On the YcfA-like protein, the binder covers one face of a helix, the loop that follows it and parts of the neighbouring strands and loops. The binder is an antibody Fv, numbered sequentially along each chain. All structures and binding effects here are model predictions, and experiments might show otherwise.

Target: MGAGFYDKVIEILLLYGCNFERQGKGSHEIWYSPITDRKFPVAVTIESRHTANGIFKQAGIDEKI

Starting antibody, the first parent sequence: VH: QVQLVQSGAEVKKPGASVKVSCKGSGYDFLRSVIHWVRQAPGQRLEWIGEIAPKIGYPKYNQKFKGRVTLTVDISASTAYMELSSLRSEDTAVYYCARGNFSEGIPVDIWGQGTLVTVSS VL: DVVMTQSPLSLPVTPGEPASISCRSSQSFVGRYGSSALNWYLQKPGQSPQLLIYGVSNRASGVPDRFSGSGSGTDFTLKISRVEAEDVGVYYCMQLLQGPLTFGQGTKVEIK

The predicted pose of the binder on its target:
């Protein structure tokens, strides 16, 4: 298990067709969701389920962990 | 055992279309992505696109945009690549390959390849 | 597109000797996702590609420990500590940093 939920978040993003776009500022990555047709930030350290589920909501993914 | 088994070789004339199938077995088809890659004689591997079976969302290399269609049949655990308006330079071996996201290996298992020959 | 450039393109080796293959990218691989976005494949004669190394340095299941990968930024290396006859074929690096996914030109390893 890596630090927190990052690996699990990435797995779910990829299953829903999201893709990495670029390294963002600080410790954020920029990802794209085909569901929303928008880019969104993903922190590389994700310590809570609340944060992870917030990312899914931004991606338009109806899942929670 | 994880396998990707592709349809057999095809010979086509310029202007025709070809549809290659790729059947996955030995793993959960919905927990992966299927990539399509081709290799023309003496050339490097070239990525065509990918499709996420869970939502049926394809992504394409822009070089093939408008000529390639990627689809899946979840009930058959099968992905398809259709390439239209074939030209002689489309002669290549076409591969499907699996991305296994649960282990973070985006392209790990490859099909056996399908030779498509385009000749007049 | 990210351009991957391999060297050498042809690598004749004597069995039992080491081999080293370089892969250079046109863009830097940085960050948690980006720093691991490089794989190595071997295509043996008449076969489809097979995964050797993923995430720059991780050996795929069943790959002998004579294969190792390393590198960062724009420069990556695959090493074979002692080449065996079964290692002949064409080696490719592949980047997964940005779509479209792209491969190096290939390095043909053969017994001299």
């Amino acid at each position: 298990m890596g630090a927190g939920f990052y690996d699990k978040v990435i797995e779910i993003l990829l299953l829903y067709g999201c893709n990495f776009e670029r390294q963002g500022k600080g410790s954020h990555e920029i990802w794209y969701s085909p569901i929303t047709d928008r880019k969104f930030p993903v922190a590389v350290t994700i310590e809570s389920r609340h944060t992870a589920n917030g990312i899914f909501k931004q991606a338009g993914i109806d899942e929670k962990i | 055992q994880v396998q990707l088994v592709q349809s057999g070789a095809e010979v086509k004339k310029p202007g025709a279309s070809v549809k290659v199938s790729c059947k996955g077995s030995g793993y959960d088809f919905l927990r992966s992505v299927i990539h399509w890659v081709r290799q023309a004689p003496g050339q490097r591997l070239e990525w065509i696109g990918e499709i996420a079976p869970k939502i049926g969302y394809p992504k394409y290399n822009q070089k093939f945009k408008g000529r390639v269609t990627l689809t899946v049949d979840i009930s058959a655990s099968t992905a398809y690549m259709e390439l239209s308006s074939l030209r002689s330079e489309d002669t290549a071996v076409y591969y499907c390959a699996r991305g296994n996201f649960s282990e973070g290996i985006p392209v790990d298992i490859w099909g056996q390849g399908t030779l498509v020959t385009v000749s007049s | 597109d990210v351009v991957m450039t391999q060297s050498p393109l042809s690598l004749p080796v004597t069995p039992g000797e080491p081999a080293s293959i370089s892969c250079r990218s046109s863009q830097s691989f940085v960050g948690r996702y980006g720093s691991s976005a490089l794989n190595w494949y071997l295509q043996k004669p008449g076969q489809s590609p097979q995964l050797l190394i993923y995430g720059v340095s991780n050996r795929a299941s069943g790959v002998p420990d004579r294969f190792s990968g390393s590198g960062s930024g724009t420069d990556f290396t695959l090493k074979i500590s002692r080449v065996e006859a079964e290692d002949v074929g064409v080696y490719y690096c592949m980047q997964l940093l940005q779509g479209p996914l792209t491969f190096g030109q290939g390095t043909k390893v053969e017994i001299k």

Would changing heavy arginine 31 to serine, heavy lysine 59 to valine and light arginine 32 to tryptophan be expected to raise or lower binding? Lower it sharply, most likely. In the parent sequence, heavy Arg31 and light Arg32 form salt bridges with target Glu11 and Asp7 respectively, while heavy Lys59 hydrogen-bonds to target Gly17 and Asn19. All three positive charges disappear, but the variant cannot be placed reliably, so no single change can be blamed.

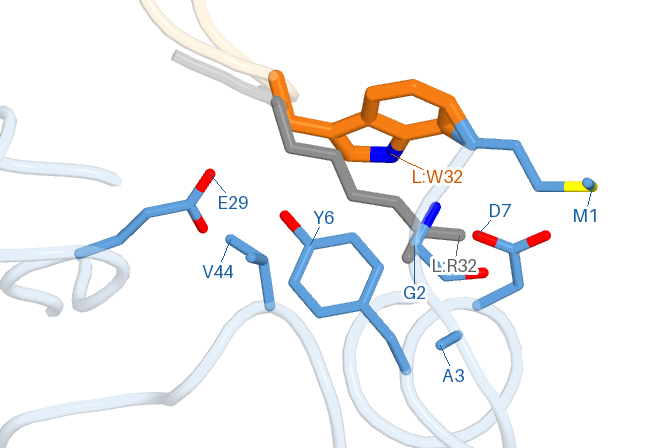
Light arginine 32 (gray) to tryptophan (orange), with target residues including Tyr6, Asp7 and Val44 (blue). Only one of the repeated predictions is pictured each time, with dashes for its possible hydrogen bonds; the text follows the consensus of the predictions, so the two can differ.

Is it true that changing heavy arginine 31 to isoleucine, light arginine 32 to lysine and light tyrosine 33 to serine would leave binding unaffected? No, predicted binding drops steeply. Light Tyr33 rests against target Phe20 and Trp31, which serine is probably too small to cover, and isoleucine cannot form a salt bridge. The new contacts are uncertain.

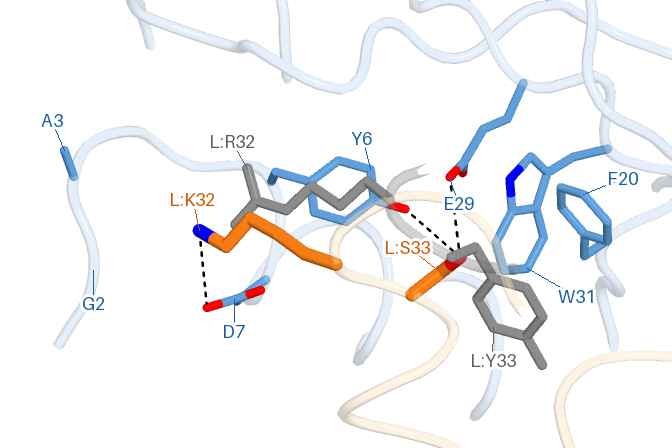
Light arginine 32 to lysine and tyrosine 33 to serine, near target Asp7, Phe20 and Trp31.

Will the target be bound less tightly after changing light glycine 34 to arginine? Yes, far less tightly, by prediction. The glycine has no steady target contact, yet the variant finds no dependable binding position. The loop may need glycine's flexibility or small size.

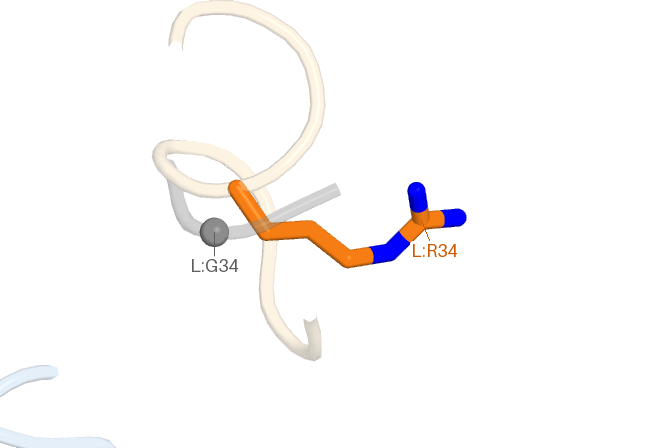
Light glycine 34 to arginine, with no target residue close enough to draw.

Would changing heavy tyrosine 57 to lysine, light valine 30 to aspartate and light glycine 34 to arginine be expected to raise or lower binding? Lower it greatly. The antibody shifts, and light Arg34 and Arg32 gain salt bridges to target Asp7 and Glu29. Meanwhile heavy positions 31, 54 and 57 lose their respective contacts with target Glu11, Tyr16 and Pro34. The new charge pairs apparently do not compensate.

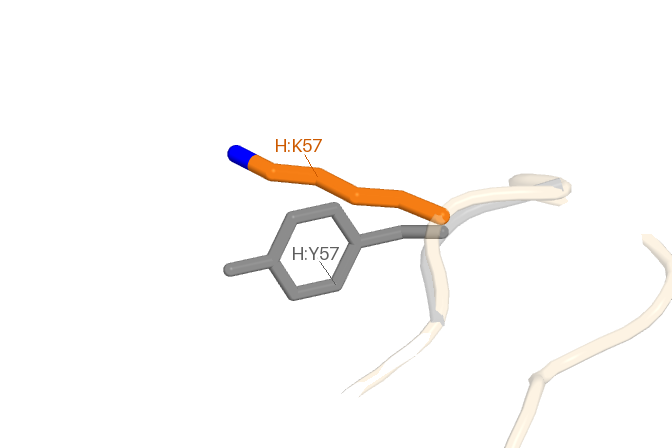
Heavy tyrosine 57 to lysine, with the old binder overlaid on the new pose.

Would binding be unaffected by changing heavy serine 102 to proline, light valine 30 to tryptophan and light leucine 97 to valine? No, computed binding falls a long way. The first two originally just graze the target, while light Leu97 lies against target Phe20. A shorter side chain there, added bulk or a stiffened loop could each hurt, but there is no trustworthy pose to decide among them.

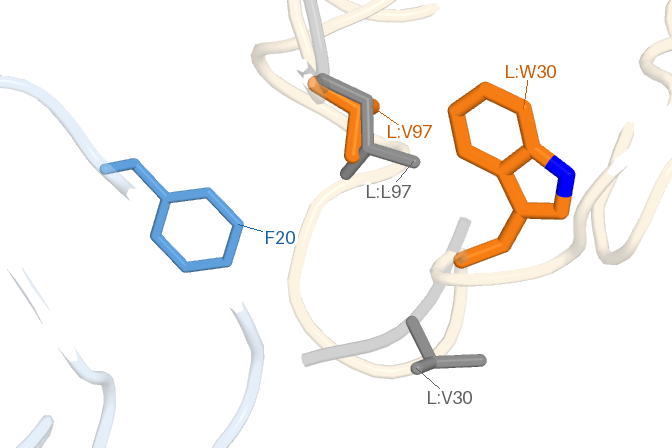
Light leucine 97 to valine and valine 30 to tryptophan, overlaid on the earlier pose with target Phe20.

Will the target be held less tightly after changing heavy serine 32 to aspartate? Yes, predicted binding is weaker. Both residues only brush target Leu15, so contacts do not explain the drop. A charge beside a hydrophobic residue may be costly.

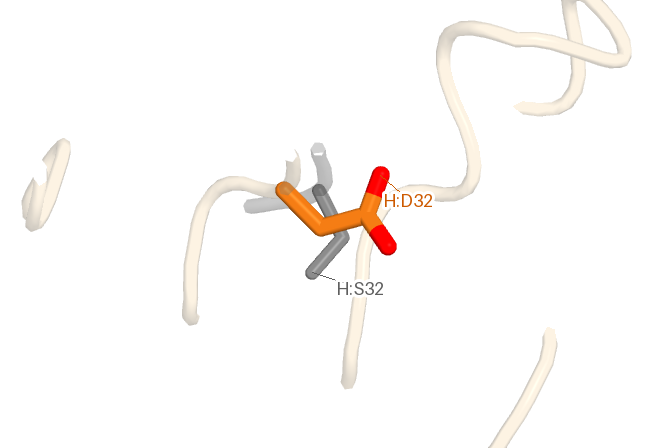
Heavy serine 32 to aspartate in close-up.

Relative to the parent sequence, would changing heavy leucine 30 to isoleucine, heavy phenylalanine 101 to arginine and light tyrosine 33 to methionine be expected to raise or lower binding? Neither; it likely stays about the same. Heavy position 30 still grazes target Leu15, while heavy 101 trades packing against target Glu11, Leu14 and Leu15 for glancing contacts. Light Met33 loses target Trp31 but keeps Phe20 and the backbone hydrogen bond to Glu29. Its added packing against Glu29, and that of heavy Tyr57 against target Gly17, may offset the losses. The starting antibody remains the parent sequence.

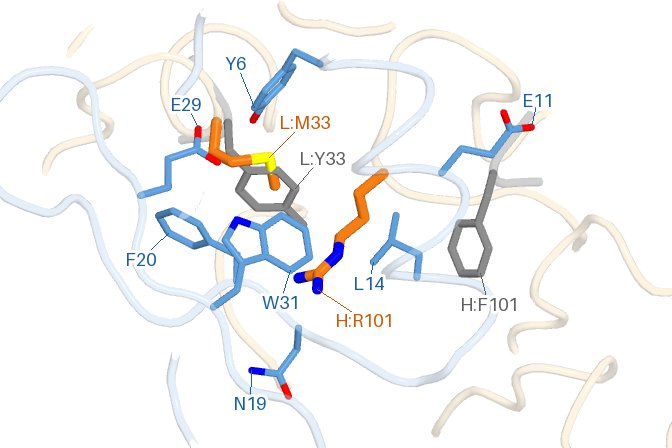
Light tyrosine 33 to methionine and heavy phenylalanine 101 to arginine, near target Leu14, Phe20 and Glu29.

Is it true that changing heavy lysine 54 to methionine would leave binding unaffected? No, predicted binding rises. Both side chains lie against target Tyr16, but uncharged methionine may suit the ring better. Heavy Arg31 also switches its salt bridge from target Glu11 to Glu63. This variant becomes the parent sequence.

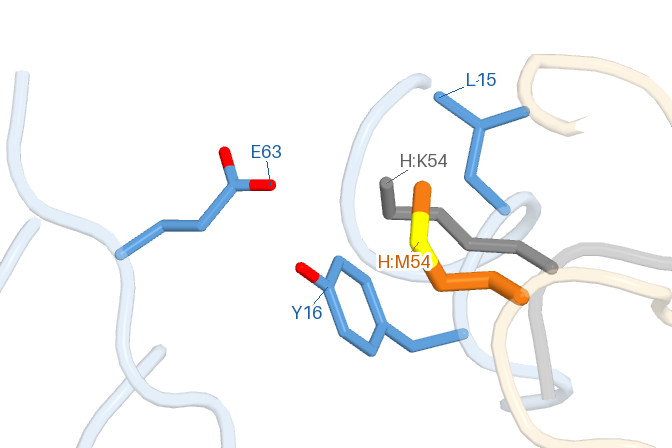
Heavy lysine 54 to methionine, with target Leu15, Tyr16 and Glu63.

Will this parent sequence bind less tightly after changing light glycine 34 to arginine? Yes, modelled binding is much weaker. Again no reliable pose emerges, which suggests that the problem is independent of heavy position 54.

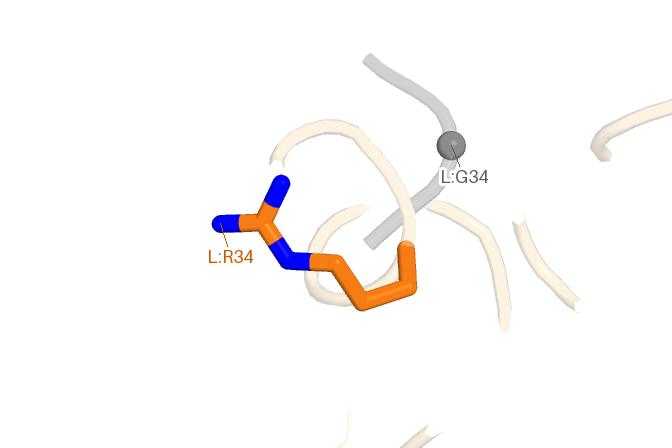
Light glycine 34 to arginine, overlaid on the earlier pose.

Would changing heavy valine 33 to arginine, heavy methionine 54 to lysine and heavy tyrosine 57 to asparagine be expected to raise or lower binding? Lower it, most likely. Where valine hardly reaches target Leu14, arginine hydrogen-bonds to the backbone of target Leu14, Gly17 and Cys18, and heavy Lys54 meets target Leu15 as well as Tyr16. However, heavy Asn57 only skims target Pro34, and heavy Arg31 and Phe101 lose target Glu63 and Glu11 respectively. These losses may outweigh the gains.

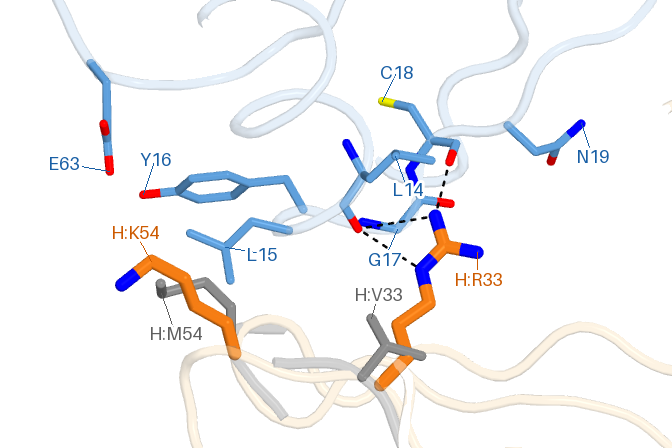
Heavy valine 33 to arginine and methionine 54 to lysine, with target Leu14 through Asn19.

Would changing heavy lysine 59 to glutamine leave binding unaffected? No, it is predicted to drop sharply. Glutamine keeps the hydrogen bonds to target Asn19 and the Gly17 backbone, so the contacts offer no explanation. Lysine's charge may make those bonds stronger.

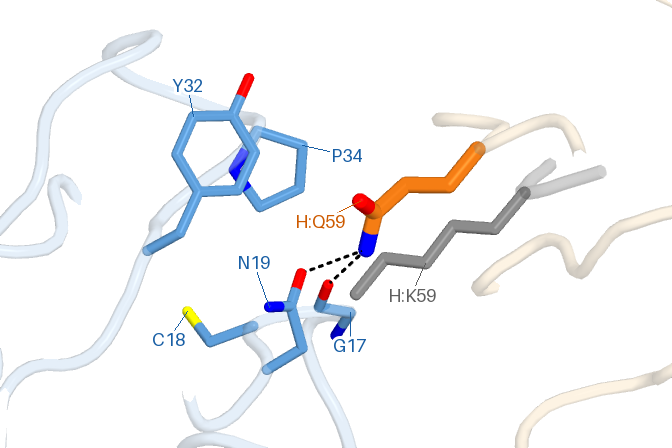
Heavy lysine 59 to glutamine, near target Gly17 and Asn19.

Will the target be bound less tightly after changing heavy valine 33 to arginine, heavy methionine 54 to lysine and heavy proline 106 to threonine? No, more tightly, by prediction. Heavy Arg33 again bonds to the backbone of target Leu14, Gly17 and Cys18, plausibly because a helix end exposes carbonyl oxygens that suit arginine. Heavy Lys54 stays against target Tyr16, heavy Arg31 loses target Glu63, and heavy position 106 has no steady contact before or after. This time heavy Tyr57 is retained, though threonine could also help indirectly. All three changes pass into the parent sequence.

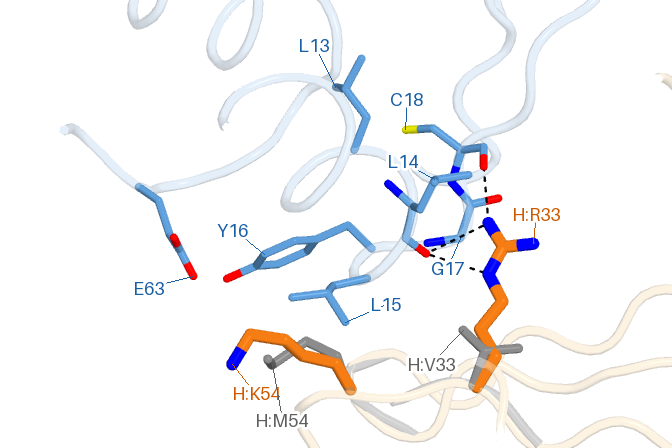
Heavy valine 33 to arginine and methionine 54 to lysine, with target Leu13 through Cys18.

Would changing heavy tyrosine 57 to asparagine, light leucine 97 to phenylalanine and light glycine 99 to serine be expected to raise or lower binding? Lower it greatly. The first two positions still meet target Pro34 and Phe20, and the third still has no steady contact. Light Val30 gains packing against target Gln23, but heavy Lys59 loses its bond to target Gly17, which may contribute to the fall.

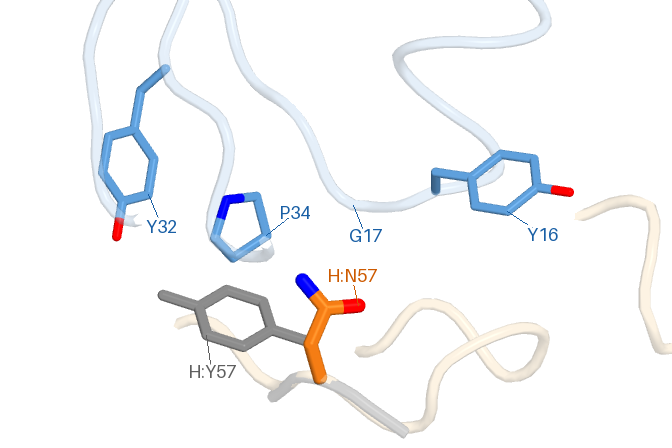
Heavy tyrosine 57 to asparagine, near target Gly17 and Pro34.

Is it true that changing heavy arginine 33 to tyrosine, heavy tyrosine 57 to lysine and light serine 35 to tyrosine would leave binding unaffected? No, computed binding plunges, and the pose becomes uncertain. Tyrosine is unlikely to reproduce arginine's backbone bonds, and the ring against target Pro34 is gone. Light Ser35 has no steady contact, though extra bulk might disturb its loop.

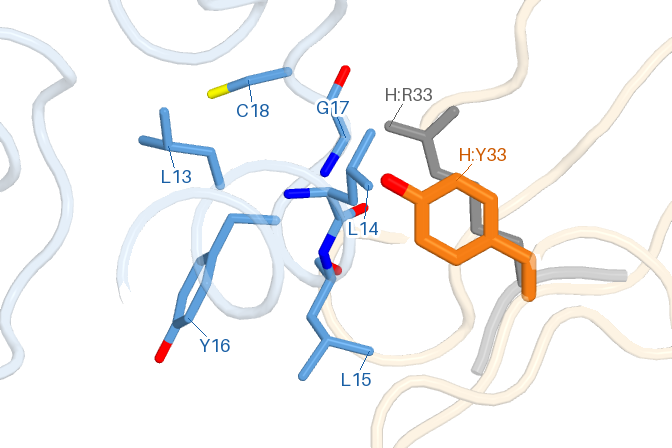
Heavy arginine 33 to tyrosine, overlaid on the earlier pose with target Leu13 through Cys18.

Will the target be held less tightly after changing heavy tyrosine 57 to phenylalanine, heavy phenylalanine 101 to tyrosine and light tyrosine 33 to glutamate? Yes, predicted binding is far weaker. The heavy rings keep most of their packing, but light position 33 loses target Ile10, Phe20, Glu29 and Trp31, and light Arg32 loses its bond to the target Val44 backbone. Glutamate probably suits this hydrophobic patch with an acidic neighbour poorly, although the change is not tested alone.

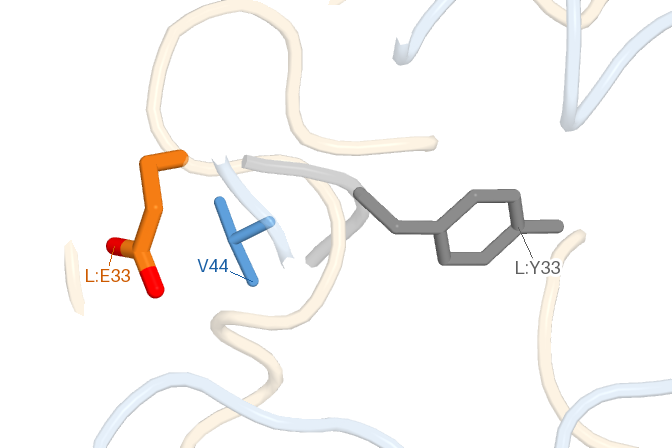
Light tyrosine 33 to glutamate, with target Val44 and the old binder overlaid on the new pose.

The best design differs from the start by heavy valine 33 to arginine and heavy proline 106 to threonine, and is predicted to bind far better.

Its sequence: VH: QVQLVQSGAEVKKPGASVKVSCKGSGYDFLRSRIHWVRQAPGQRLEWIGEIAPKIGYPKYNQKFKGRVTLTVDISASTAYMELSSLRSEDTAVYYCARGNFSEGITVDIWGQGTLVTVSS VL: DVVMTQSPLSLPVTPGEPASISCRSSQSFVGRYGSSALNWYLQKPGQSPQLLIYGVSNRASGVPDRFSGSGSGTDFTLKISRVEAEDVGVYYCMQLLQGPLTFGQGTKVEIK

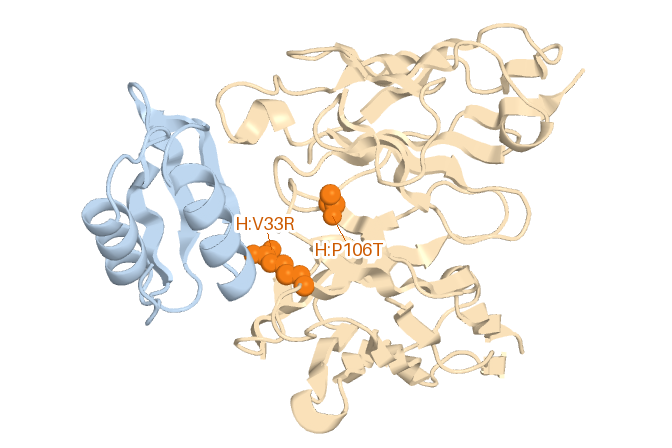
The whole final complex, with the target pale blue, the binder pale orange and side chains that differ from the start as orange spheres.

The predictions favor positively charged hydrogen-bond donors where the target's helix ends: heavy Arg33 for the backbone of target Leu14, Gly17 and Cys18, and heavy Lys59 for target Gly17 and Asn19. The gain with heavy Arg33 appears only alongside heavy Thr106 and Tyr57.

Around these, they favor hydrophobic packing, with heavy Tyr57 on target Pro34, light Tyr33 and Leu97 on target Phe20, and heavy positions 54 and 55 on target Tyr16. Methionine beats lysine at heavy 54 as a lone change but is untested with heavy Arg33. Light Arg32 pairs with target Asp7, and heavy Phe101 covers target Leu14 and Leu15, although one variant tolerates arginine at heavy 101 together with methionine at light 33. The predictions argue against arginine at light 34, aspartate at heavy 32 and glutamine at heavy 59, and less directly against small polar or acidic residues at light 33 and losing the ring at heavy 57.